# A minibinder against a Sphingobacterium DUF6438 protein

A phenylalanine in a loop, just after a proline and a cysteine, is the landmark of this site on the DUF6438 domain-containing protein from Sphingobacterium. The starting binder, 94 residues long, surrounds it with side chains from its second and third helices, while the following binder loop meets a charged patch nearby.

Target sequence (possibly a single domain): MKYIYPLLMILALVTSCKSAKQNGVNKPAKINSILLERTPCFGFCPMYKVQFTADGTVTLDARDHLPNKLKGKFSGKVGKEKWNELVKLLHKLDYQNLQDMYGNRNVSDLPSVNLTIRFGKEEEKKVNDYGGRGTPELTKFYEHVDRLVYEMKWDVAK

Starting binder: SIRRILREAEDILEVVREDPGDHWPLEDLAKMFLKRIYQRIRRSGGRGVRRILREDSERFLRHLNESSYDEDFEDYGMAQEIKRRLRRILRELQ

Predicted complex (target, then binder):
């Protein structure tokens, strides 16, 4: 019997998978929170964790070596404009398609930047950027977050 | 023996991981401490383990003494425990 039309039907379904790949790239998921951690080094690297949430709340856990000398736990707020700018930067750098890990692990004693983005219903993207230079766009994002951390007004948390 | 002292260094990470509570950033430091020790031992072909343990233990202790790991932080007790263990390692390497 004809073997060609069953294979063509299967291939059409496979090319429908190619169409499904196109259908899978339509709406950006809502970003719910952004967590950035600058890990320690054995020198004087800034050590902090900052979490921005879509409702505008921000928490900071600062250990040491920040240029603004903050130490301890803080809370703050960002307006919708600053939150939307963070979201825009994350979309521009295509955060869902970032690698899970960056950096040359043959070099010892580098701090990392750890980025965790929660989005959609319960989706999570985590990046470990050993040395903090994964891509030029990631580096620019980290610098933007640093400026917010060092320049915001903070309230001491308990 | 040097094997026992290396195990004492490994125990620093274990004590941080097994203790309840949030020990950031001490867990990260303990991981970095062990990772560098093992990388240096591997690169040396197993030579100079005593020197490697001494130098990296001194470096970790120095960081804990020179950065903010005091009683204003929740992990003060764990920081003190790590310092005690590093001092013991250094005494045993004399």
């Amino acid at each position: 019997m004809k073997y060609i039309y069953p294979l063509l039907m299967i291939l059409a379904l496979v090319t429908s998978c190619k169409s499904a790949k196109q259908n899978g790239v339509n709406k950006p998921a809502k970003i719910n929170s952004i967590l950035l951690e600058r890990t320690p080094c054995f020198g004087f690297c800034p050590m902090y964790k900052v979490q921005f949430t879509a409702d505008g709340t921000v928490t900071l856990d600062a250990r040491d070596h920040l240029p603004n000398k903050l130490k301890g736990k803080f809370s703050g707020k960002v307006g919708k404009e600053k939150w939307n700018e963070l979201v825009k930067l994350l979309h521009k750098l295509d955060y869902q398609n970032l690698q899970d890990m960056y950096g040359n692990r043959n070099v010892s004693d580098l701090p990392s930047v750890n980025l965790t983005i929660r989005f959609g219903k319960e989706e999570e993207k985590k990046v470990n950027d050993y040395g903090g230079r994964g891509t030029p766009e990631l580096t620019k994002f980290y610098e933007h977050v640093d400026r917010l951390v060092y320049e915001m007004k903070w309230d001491v948390a308990k | 023996s040097i094997r026992r002292i290396l195990r004492e260094a490994e125990d620093i990470l274990e004590v941080v991981r097994e203790d309840p509570g949030d020990h950031w950033p001490l867990e990260d430091l303990a991981k970095m401490f062990l990772k560098r020790i093992y990388q240096r031992i591997r690169r040396s072909g197993g030579r100079g383990v005593r020197r490697i343990l001494r130098e990296d233990s001194e470096r970790f202790l120095r960081h804990l003494n020179e950065s903010s790991y005091d009683e204003d932080f929740e992990d003060y007790g764990m920081a003190q425990e790590i310092k005690r263990r590093l001092r013991r390692i250094l005494r045993e390497l004399q």

All structures and binding effects here come from computation, not from experiment. Each variant is built on, and compared with, the best design so far, called the incumbent. Substitutions are always in the binder.

## 1. Trp24Tyr

Trp24Tyr is predicted to impair binding. In helix 2, the tryptophan hydrogen-bonds to the target's Glu37 and lies against Tyr48, Lys49 and Arg63. Tyrosine reaches the target backbone at Arg38 and Tyr48 but gives up the Glu37 hydrogen bond and the Arg63 contact, and binder Ser68 stops packing against target Asp64. The larger ring probably spans this surface better.

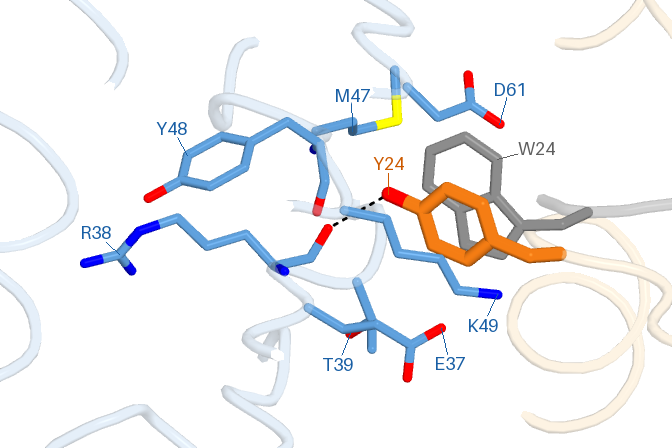
Trp24Tyr near target Glu37, Tyr48 and Lys49, with the old side chain in gray, the new one in orange and target residues in blue. These views use one predicted model apiece and draw its polar contacts as dashes; the text counts only contacts that most of the models share.

## 2. Met32Leu

Met32Leu brings a large predicted loss. The methionine, in helix 2, rests against the target's Pro40, Cys41, Phe42 and Asp109; with leucine, the binder cannot be placed reliably. Both are hydrophobic, so methionine's long, flexible shape may be what suits this spot.

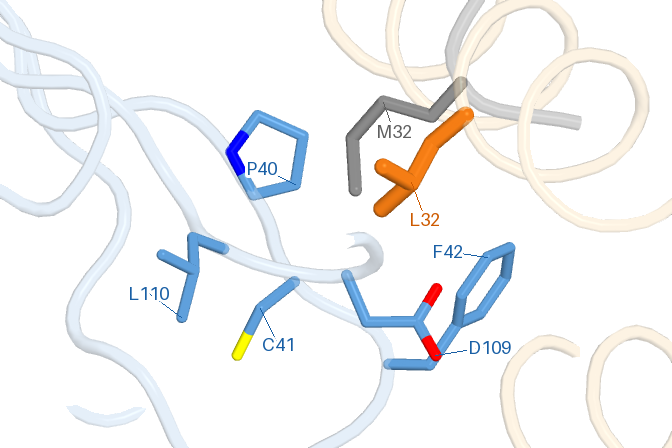
Met32Leu beside target Pro40, Cys41, Phe42 and Asp109.

## 3. Phe73His

Phe73His is computed to be strongly unfavorable. This loop phenylalanine leans on the target's Arg63, and the histidine variant has no dependable binding geometry. Histidine is a smaller, more polar ring, but the contacts do not show why it fares so poorly.

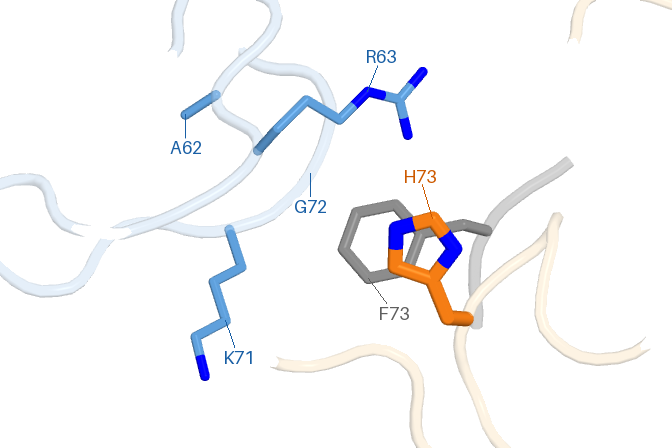
Phe73His near target Arg63 and Lys71.

## 4. Leu29Gly

Leu29Gly is predicted to destabilize the complex severely. Leucine covers the target's Pro40 and Phe42 from helix 2, and without it the binder's position becomes uncertain. Glycine removes the hydrophobic side chain and may also loosen the helix.

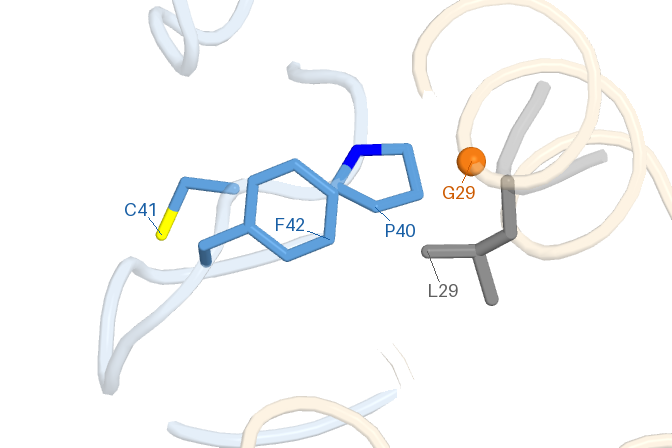
Leu29Gly opposite target Pro40, Cys41 and Phe42.

## 5. Ser67Ala

For Ser67Ala, the result is a large predicted loss. The loop serine hydrogen-bonds to the target's His65, and the alanine variant yields no trustworthy complex. The missing hydroxyl could matter for that bond or for the loop's own shape.

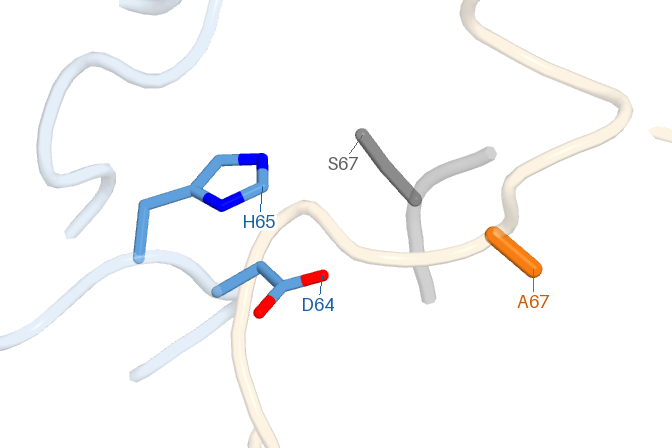
Ser67Ala near target Asp64 and His65, with the variant overlaid on the earlier design's pose.

## 6. Tyr69Glu

Tyr69Glu is predicted to impair binding greatly. The loop tyrosine lies against the target's Arg63. Glutamate could in principle pair with that arginine, yet no reliable arrangement emerges, suggesting that a charge cannot replace the ring's broad surface here.

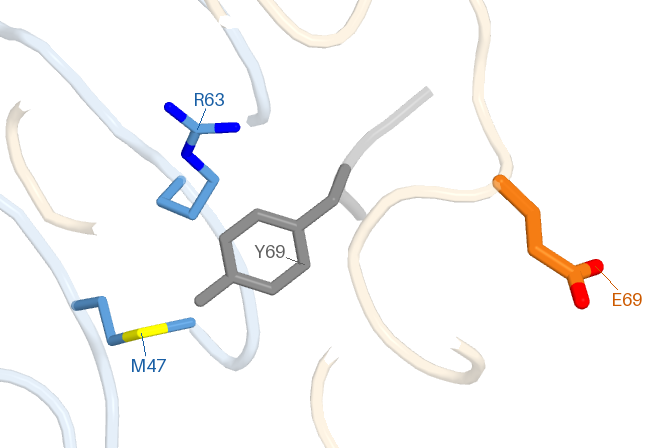
Tyr69Glu near target Met47 and Arg63, with the variant overlaid on the earlier design's pose.

## 7. Phe60Lys

Phe60Lys is computed to be highly unfavorable. From helix 3, the phenylalanine meets the target's Phe42; with lysine, the binding mode is unresolved. Putting a charge into this hydrophobic cluster is a likely cause.

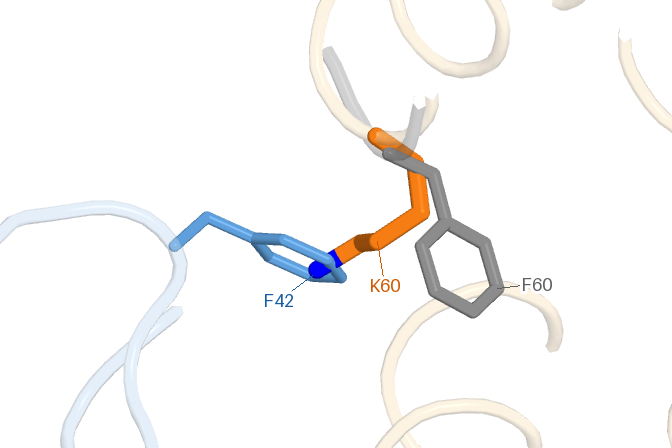
Phe60Lys facing target Phe42, with the variant overlaid on the earlier design's pose.

## 8. Met32Ile

With Met32Ile, the complex is predicted to be greatly destabilized. Like leucine, isoleucine leaves the binder without a well-defined placement. Both results suggest that a shorter, branched side chain cannot follow methionine's path between the target's Phe42 loop and Asp109.

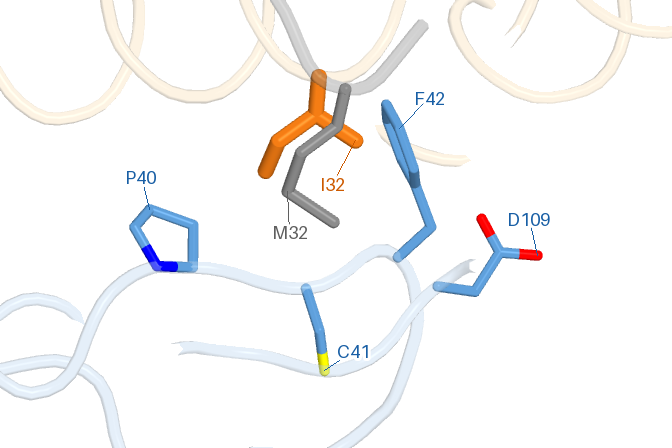
Met32Ile beside target Pro40, Cys41, Phe42 and Asp109.

## 9. Arg36Thr

Arg36Thr gives a predicted loss. The helix 2 arginine lies along the target's Asp109 and forms a salt bridge with it. Threonine manages only a hydrogen bond, probably a poor exchange for the charge pair, and binder Ser68 no longer packs against target Asp64.

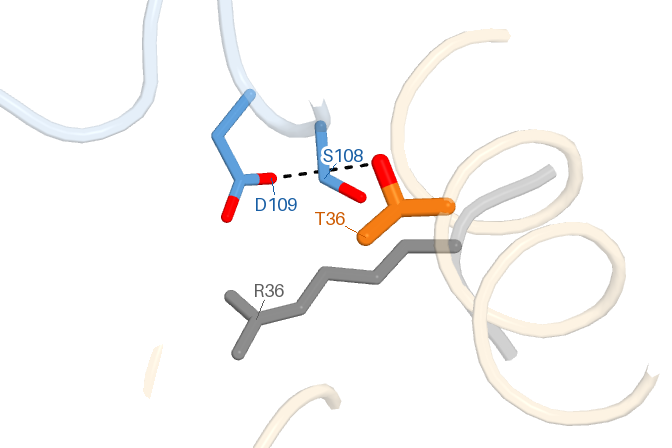
Arg36Thr near target Ser108 and Asp109.

## 10. Ser68Ile

Ser68Ile is predicted to impair binding sharply. This loop serine hydrogen-bonds through its backbone to the target's Arg63 and Asp64, and through its side chain to Asp64 and Lys71. Isoleucine merely rests on Asp64, and binder Phe73 loses touch with Arg63. A bulky nonpolar group appears to disrupt this polar network.

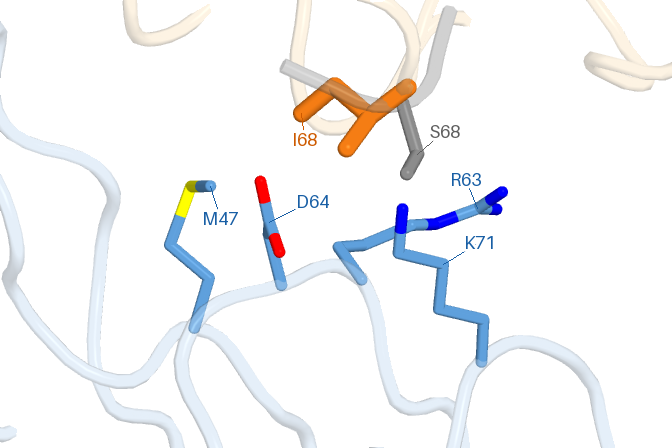
Ser68Ile among target Arg63, Asp64 and Lys71.

## 11. Arg43Val

Arg43Val is computed to be unfavorable. Late in helix 2, arginine reaches out to hydrogen-bond with the backbone of the target's Asn106. Valine makes no lasting contact, presumably because it is short and has no side-chain donor. The starting design is still the incumbent.

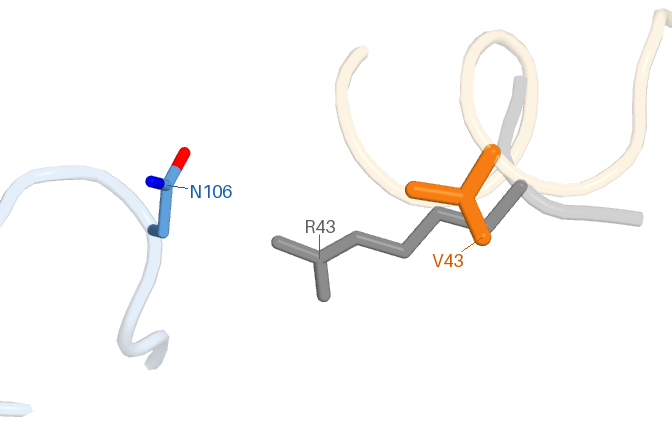
Arg43Val near target Asn106.

## 12. Phe73Gln

Phe73Gln produces a large predicted gain. Phenylalanine sat against the target's Arg63, whereas glutamine only grazes Lys71. Elsewhere, binder Asp22 gains a salt bridge to Arg63, though it also nears the like-charged Asp61, and binder Trp24 switches its hydrogen bond from Glu37 to Asp61. Binder Arg36 and Ser68 lose their packing against Asp109 and Asp64, respectively.

The benefit seems indirect: a flexible side chain may free Arg63 for Asp22 where a ring, whether phenylalanine or histidine, does not. This variant becomes the incumbent.

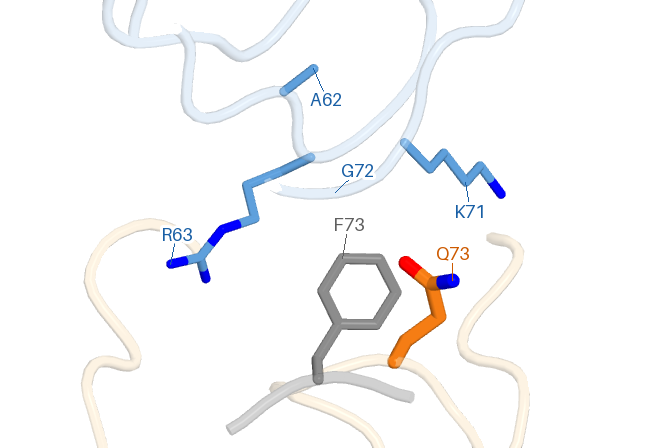
Phe73Gln near target Arg63 and Lys71.

## 13. Asp28Glu

Asp28Glu is predicted to improve binding. The helix 2 aspartate touches the target's Pro40 but sits close to the negative Glu37. Glutamate keeps the proline contact without that close approach, and binder His63 now meets target Gly43. The extra methylene probably lets the carboxylate move away from the repulsion. The new incumbent carries Phe73Gln + Asp28Glu.

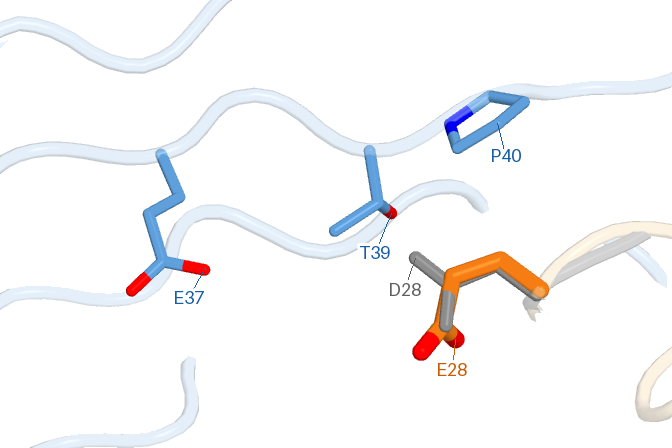
Asp28Glu near target Glu37, Thr39 and Pro40.

## 14. Glu74Val

Glu74Val leaves predicted binding essentially unchanged. The loop glutamate forms a salt bridge with the target's Lys73, while valine just brushes Arg63. That bridge seems to contribute little, perhaps because water competes for both charges. The incumbent keeps Glu74.

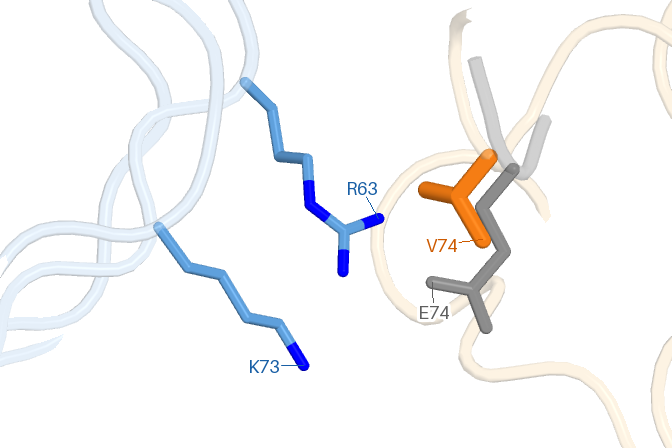
Glu74Val near target Arg63 and Lys73.

## 15. Asp22Tyr

Asp22Tyr is predicted to destabilize the complex substantially. The loop aspartate forms salt bridges with the target's Arg63 and Lys73, plus a backbone hydrogen bond to Arg63. Tyrosine replaces these with a hydrogen bond to Asp61, while binder Trp24 loses its own bond to Asp61 and binder His63 leaves target Gly43. The salt bridges apparently outweigh the repulsion between the two aspartates, and Asp22 stays.

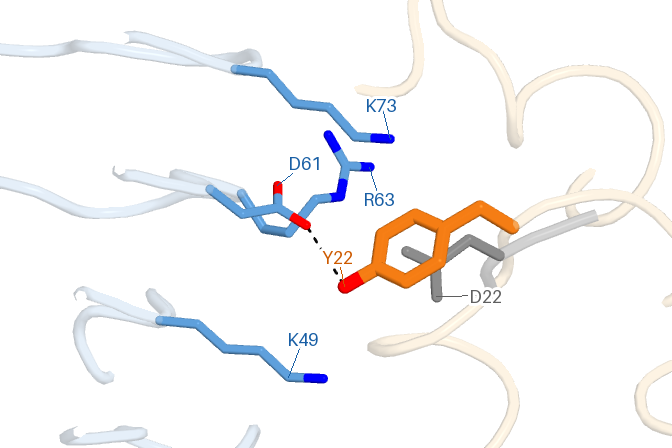
Asp22Tyr among target Asp61, Arg63 and Lys73.

## The final design

The best design is Phe73Gln + Asp28Glu, with a large predicted gain over the start and a confidently modelled interface.

Final binder: SIRRILREAEDILEVVREDPGDHWPLEELAKMFLKRIYQRIRRSGGRGVRRILREDSERFLRHLNESSYDEDQEDYGMAQEIKRRLRRILRELQ

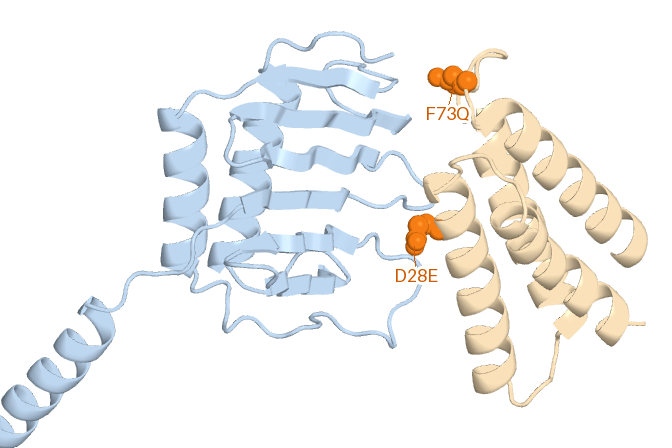
The final complex, with the target in pale blue, the binder in pale orange and the substituted side chains Glu28 and Gln73 as orange spheres.

## What this target wants from a binder

The predictions favor a hydrophobic cradle around the target's Pro40 and Phe42, formed by binder Leu29, Phe60 and the unbranched Met32. Glycine at 29, lysine at 60 and branched residues at 32 are best avoided. Beside the cradle, binder position 28 does better with glutamate than with an aspartate close to target Glu37.

On the target's strands, the predictions favor the broad ring of binder Trp24 and a negative charge at binder position 22 to meet Arg63 and Lys73. Binder position 73 prefers glutamine to either ring tried, while the charge at 74 appears dispensable. Binder Ser67, Ser68 and Tyr69 resist the substitutions tried in the starting design, although only Ser68 retains a clear target contact in the final one.

On the other flank, long arginines at binder positions 36 and 43 are favored over short, uncharged residues, reaching the target's Asp109 and the backbone of Asn106.